# Nanobody mutants against an Actinomycetes transcriptional regulator

An arginine projects from a helix of the target, a transcriptional regulator from Actinomycetes, presenting both a positive charge and a long stem to pack against. The binder facing it is a 115-residue nanobody.

Target sequence: MVSATVTECTPQACRSLAADRALQAAELAGQPLEVVASLFRMAHAFMRQQHMEQAEQAAKSAVAVMAPRAKAPACPPEELSLLGAMNLVLAVINAREGNRAQTHEHIERARGIAARLGEDRNDFDTEFGPTNVEAHAVSTAVELGDAGLALEVAQDVDTSGLSPERQSRFLLDVARAHTQRRHVGEATAAILEAEALAPEQIQDHHLAREVIRDLIQLSGPRVPEALRDLAERSAVL

Starting binder: QVQLQESGGGLVQPGGSLRLSCAASGSTSVFRIMGWYRQPPGKQREWVATINSRGSIDYADSVKGRFAISRDNAKNTVYLQMNDLKPEDTAVYYCNAIKKITVSWGQGTQVTVSS

Folding the sequences together gives this model.
Amino acid sequence: MVSATVTECTPQACRSLAADRALQAAELAGQPLEVVASLFRMAHAFMRQQHMEQAEQAAKSAVAVMAPRAKAPACPPEELSLLGAMNLVLAVINAREGNRAQTHEHIERARGIAARLGEDRNDFDTEFGPTNVEAHAVSTAVELGDAGLALEVAQDVDTSGLSPERQSRFLLDVARAHTQRRHVGEATAAILEAEALAPEQIQDHHLAREVIRDLIQLSGPRVPEALRDLAERSAVL
Amino acid sequence: QVQLQESGGGLVQPGGSLRLSCAASGSTSVFRIMGWYRQPPGKQREWVATINSRGSIDYADSVKGRFAISRDNAKNTVYLQMNDLKPEDTAVYYCNAIKKITVSWGQGTQVTVSS
């Protein structure tokens, strides 16, 4: 009998237990794709709940399952997409932990997988491909405080083929990079464009509010009217 | 506007060697990733090897130990040294390169391994 874990379960503990059981069921079915797709969804759920250790474990487990399969010369594109997406998850996690070398390693692995795919795809809602890899290279560089690198990479990324939500998130990361460089005008323009594409992604998002607060502080007494208006829409002022 | 041109294919006996080259033009920057692929007759395109700009290499299991990928960043060229060739290696060999988000492919070079 699983007494302690069954009789008292916080919402976070219950979600963790459900994720472990989904992993066990997928492994018992002998379906590596289903295992990795489940682990991809679980890793993102853990990240939303700030359970980074569990997110990392799910992503590492997925890579361990998929990496040997990717050595096959005819590895299906769907399997490459999942492996690539899990490397991007690991890049994000390592960037949040400040692990610069591991972040770069996972980005480089994802770049190699994207080169094998040769195109942007959306297998299992991963949206994995050359575009999303470079968007993640920007995001992780920003997280590490490497704003110069982030902006250099961002110059060459065309996100017009991505969903409005993904384009908005990319522009938020560009705005974050400009904020780190104290480029108030450029950051304000980028975050306003991001809001125009996906208002909810900006007005209700804690990272966007952080950018807005930082830009107001950097502006001093001369806060641009557009920035002040955005701050009011986002309940920062 | 990146153009990739493969060369060095041909007919070779089993156990022989060939060296493929793929030269890139239309770019002055170093490509982050370059790779080799092949399409055997009547089959899907297969991955062979990938090399990044820092020289980190990955091989498909079927060619590991027999093929060696390398690159010359100054010439924007990737190479594939193919040793101990087998009839199963018969294919059109393609290179690719990723520049920014654009993946460019070469037109291919035929490799035929036959006794």

That arginine is the target's R111, and its helix continues through G112, A115 and R116. Numbering is sequential along each chain and follows no antibody scheme. All structures and effects here are predictions, and none has been tested by experiment.

## N52V

Q: The binder's N52, in CDR2, grazes the target's E108. Were the binder to carry N52V, how would it fare against the starting design?

A: Likely worse, so the start remains the running best. The mutant has no reliable modelled pose. One possibility is that nonpolar valine suits an acidic neighbour less well than an amide does.

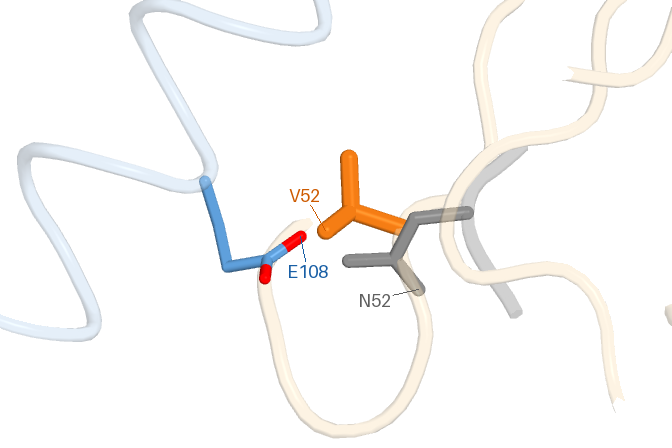
N52V beside the target's E108, with the old side chain gray, the new one orange and the target blue. Here and below, any dashes link polar atoms that lie close in one sampled model; a bond that most other predictions lack is treated as absent in the text.

## D58E

Q: The binder's D58, in CDR2, forms a salt bridge with the target's K71. What effect does D58E have on affinity?

A: No discernible effect is predicted, and D58 stays. Glutamate keeps the bridge. Elsewhere, binder I98 gains contact with target A115, while binder D61 stops packing against K71. The charge pair seems to tolerate either side-chain length.

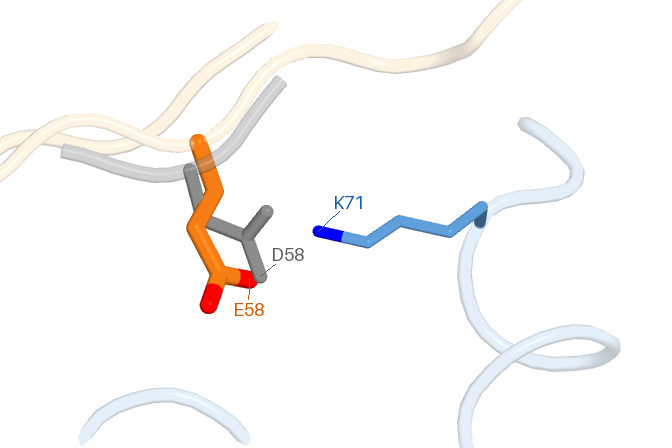
D58E with the target's K71.

## I33V

Q: The binder's I33, in CDR1, rests against the target's R111, G112 and A115. Does binding rise after I33V?

A: Yes, predicted binding rises sharply, and this mutant becomes the running best. Valine touches the same residues, so the contacts alone do not explain the gain. Being one carbon smaller, it may fit more comfortably against the helix where glycine leaves the backbone exposed.

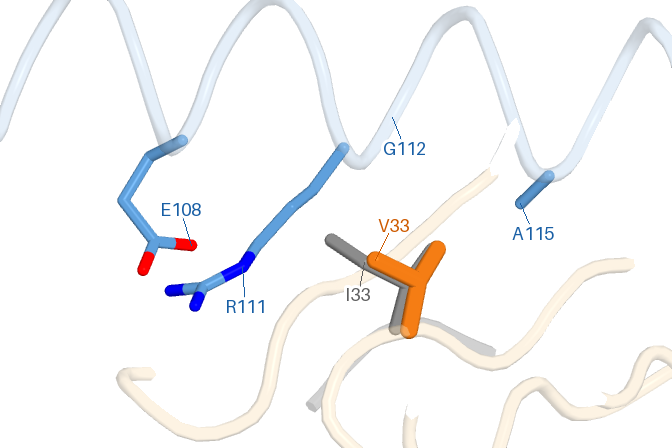
I33V with the target's E108, R111, G112 and A115.

## N52D

Q: The binder's N52 still lies just within reach of the target's E108. How does predicted affinity change with N52D?

A: It falls steeply, and N52 stays. Aspartate places a negative charge close to E108. Since its shape is nearly that of asparagine, repulsion is the likely cause. Together with the valine result, this suggests a preference for a polar but uncharged side chain.

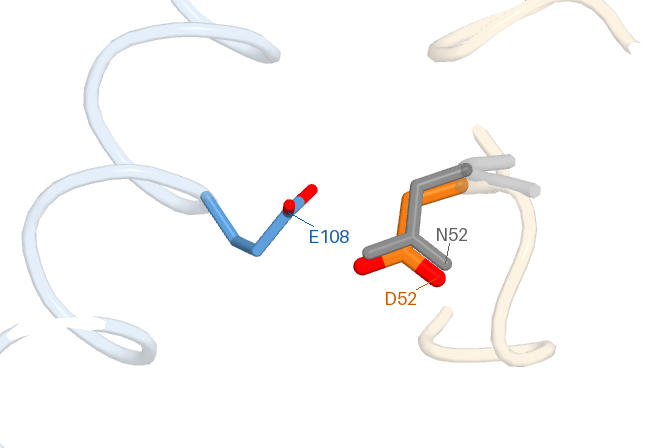
N52D next to the target's E108.

## V103A

Q: The binder's V103, in CDR3, sits against G118 in a target loop. Is V103A a favourable change for binding?

A: No, it is predicted to be strongly unfavourable, and the running best stands. The mutant cannot be placed on the target with confidence. Glycine has no side chain to meet a partner halfway, so alanine may be too short to reach it.

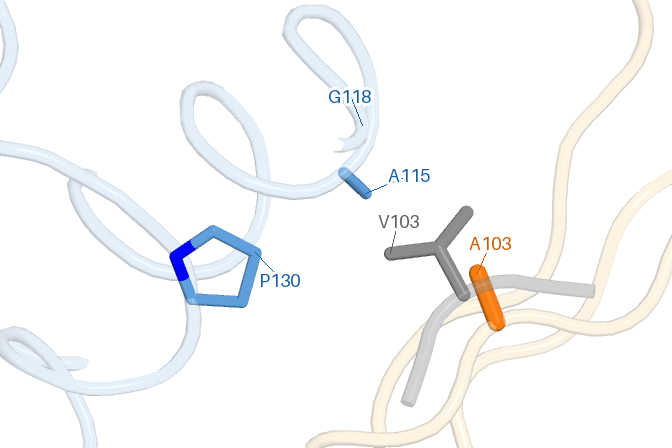
V103A with the target's A115, G118 and P130.

## I98G

Q: The binder's I98, in CDR3, leans on the target's P130. How would a binder carrying I98G compare with the running best?

A: It would likely fare far worse, so the mutation is dropped. No dependable pose emerges. Glycine removes a hydrophobic side chain and makes the backbone more flexible, and either could unsettle CDR3.

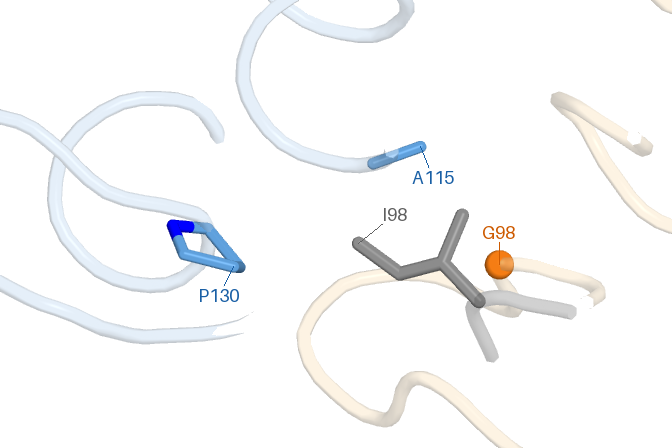
I98G with the target's A115 and P130.

## V103W

Q: V103W puts a large aromatic group where the binder's valine meets the target's G118. What is the effect on affinity?

A: Computed affinity decreases greatly, and V103 stays. The pose is too uncertain to assign new contacts. Tryptophan is plausibly too bulky to sit so near the target's backbone, which, with the alanine result, points to a narrow range of acceptable sizes.

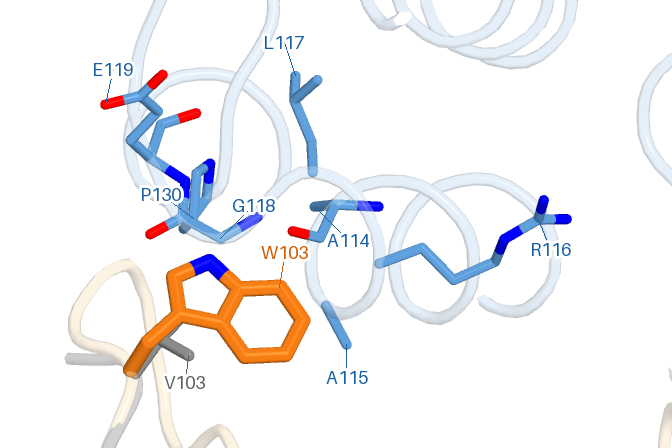
V103W laid onto the earlier design's pose, with the target's A114 through E119 and P130.

## V103I

Q: V103I adds a single carbon to the binder side chain that touches the target's G118. Does binding rise?

A: No, predicted binding falls, though less than with alanine or tryptophan, and valine is kept. Isoleucine holds on to G118 and also reaches the target's P130. An added contact need not help: the extra bulk may nudge CDR3 out of its preferred seat.

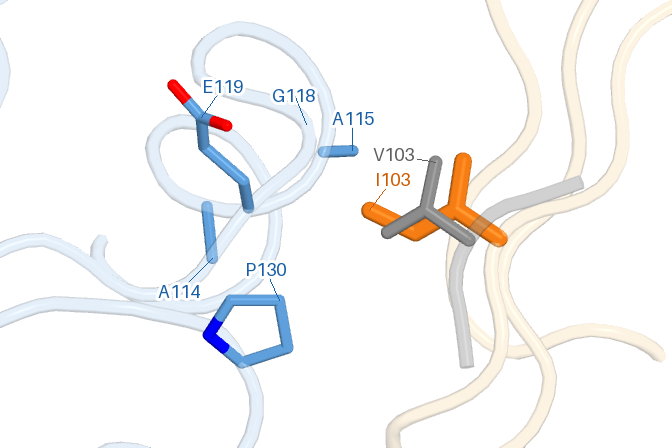
V103I with the target's A114, A115, G118, E119 and P130.

## R32Y

Q: The binder's R32, in CDR1, lies against the target's R111, bringing like charges together. What change in predicted affinity follows R32Y?

A: It rises greatly, and R32Y joins I33V in the running best. Tyrosine keeps the packing against R111 and also meets the target's E134. Binder K100 gives up packing against target D156 and gains hydrogen bonds to the backbone of target E152 and Q155. The gain probably reflects relief of repulsion by a neutral ring that can lie along arginine, perhaps helped by the shift in K100.

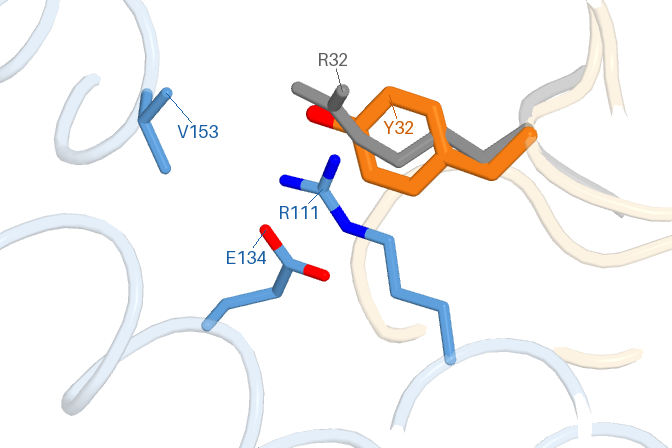
R32Y with the target's R111, E134 and V153.

## R54G

Q: The binder's R54, in CDR2, only brushes the target's H104 and E108. Could R54G be a favourable change?

A: It is predicted to be neutral, and R54 stays. Glycine makes no lasting contact with the target, and binder I98 loses a contact with target A115 that it has in the running best. The arginine apparently contributes little, despite the acid nearby.

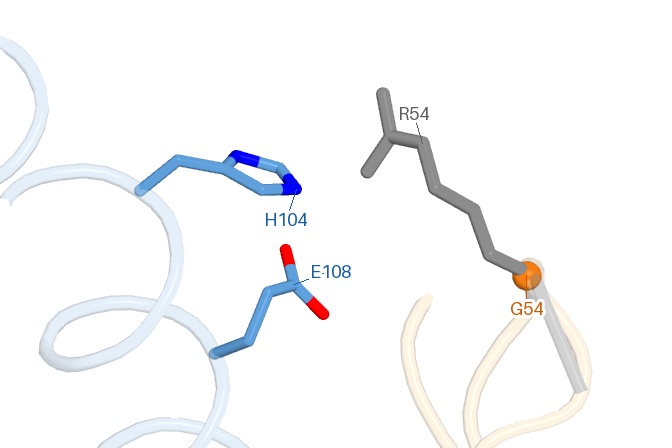
R54G with the target's H104 and E108.

## I98L

Q: In the running best, the binder's I98 touches the target's A115 and P130. Were it to carry I98L, how would the binder fare?

A: Likely better, and I98L is carried forward. Leucine keeps A115 and trades P130 for the target's R111. It has the same size as isoleucine but branches farther from the backbone, which may direct its hydrophobic bulk more snugly toward the helix.

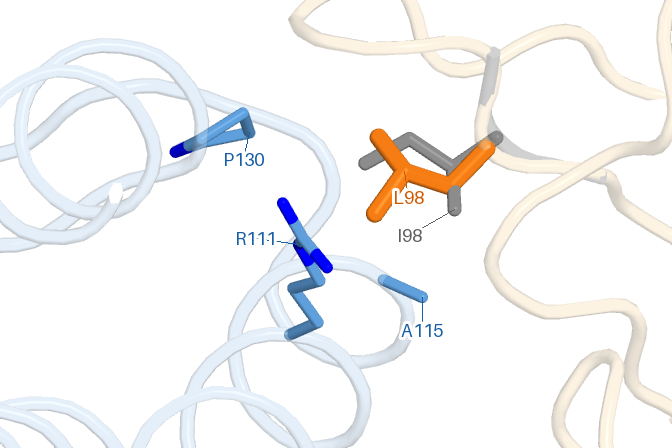
I98L with the target's R111, A115 and P130.

## T50P

Q: The binder's T50, in CDR2, makes only glancing contact with the target's R116. What does T50P do to affinity?

A: Modelled affinity decreases sharply, and T50 stays. Proline has no steady contact with the target, and the losses spread. Binder A60 leaves target P73, while binder D61 and K100 lose hydrogen bonds to the backbone of target K71 and V153, respectively. Proline restricts the backbone and lacks an amide hydrogen, so it probably distorts a strand that supports the binding face.

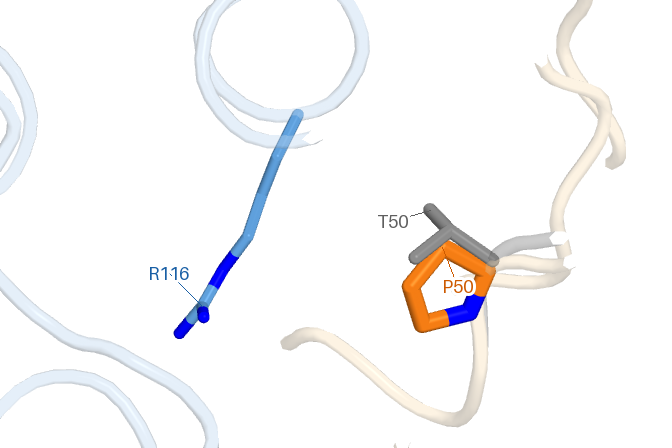
T50P beside the target's R116.

## I101V

Q: The binder's I101, in CDR3, nestles among the target's P130, T131, E134, V157 and D158. Does binding rise after I101V?

A: No, predicted binding stays flat, and I101 is retained. Valine loses D158 but keeps the other contacts, suggesting that the packing shared by both side chains is enough.

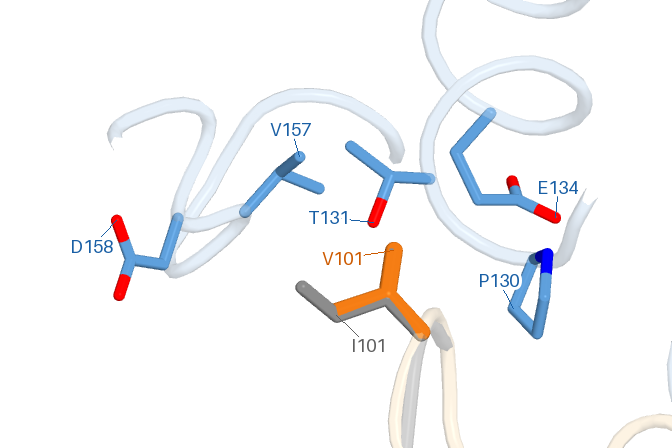
I101V with the target's P130, T131, E134, V157 and D158.

## T50S

Q: T50S removes a methyl group from the binder threonine that skims the target's R116. How does predicted affinity respond?

A: It holds steady, and the running best is unchanged. Serine touches R116 just as lightly. The methyl seems dispensable, in keeping with the idea that proline's cost comes from its effect on the backbone.

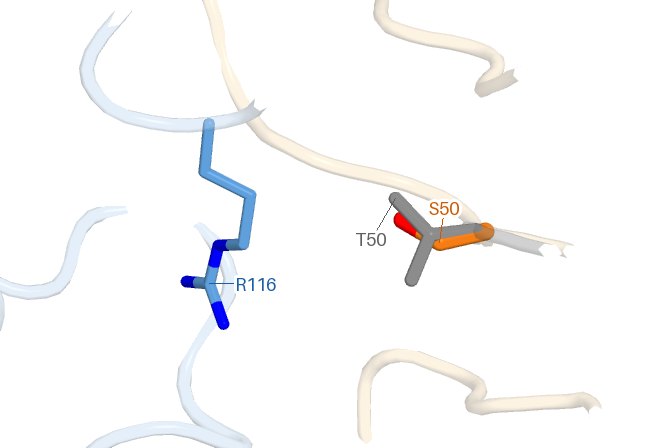
T50S beside the target's R116.

## The design with R32Y, I33V and I98L

The best design overall carries R32Y, I33V and I98L. It is predicted to bind far better than the start, and its interface is modelled with confidence.

Final binder: QVQLQESGGGLVQPGGSLRLSCAASGSTSVFYVMGWYRQPPGKQREWVATINSRGSIDYADSVKGRFAISRDNAKNTVYLQMNDLKPEDTAVYYCNALKKITVSWGQGTQVTVSS

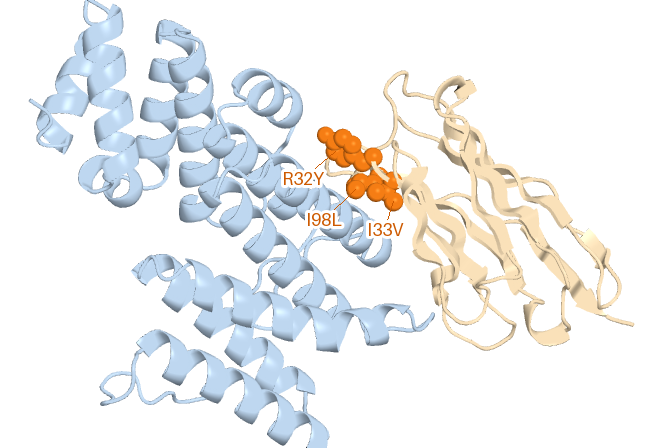
The whole final complex, with the target pale blue, the binder pale orange and the side chains that differ from the start as orange spheres.

## What this target wants from a binder

The predictions favour uncharged, closely fitting side chains around the target's R111, G112 and A115. On the binder, that means tyrosine rather than arginine at 32, compact valine at 33 and leucine at 98. Farther along CDR3, valine is the best of the residues tried at 103, opposite target G118, while either isoleucine or valine serves at 101.

In CDR2, the predictions favour asparagine at 52, which hydrogen-bonds to target E108 in the final model, and accept either acid at 58, opposite target K71. Threonine and serine both suit 50, and 54 tolerates losing its side chain.

Other modelled contacts are not probed by mutation. Binder framework residues Y37, E46, W47, A60 and D61 together cover target K71, P73 and R116, and binder N96 and K100 hydrogen-bond to the target's backbone.

The predictions argue against like charges facing target R111 or E108 and, on the binder, against valine at 52, glycine at 98, proline at 50, and shrinking or enlarging the valine at 103.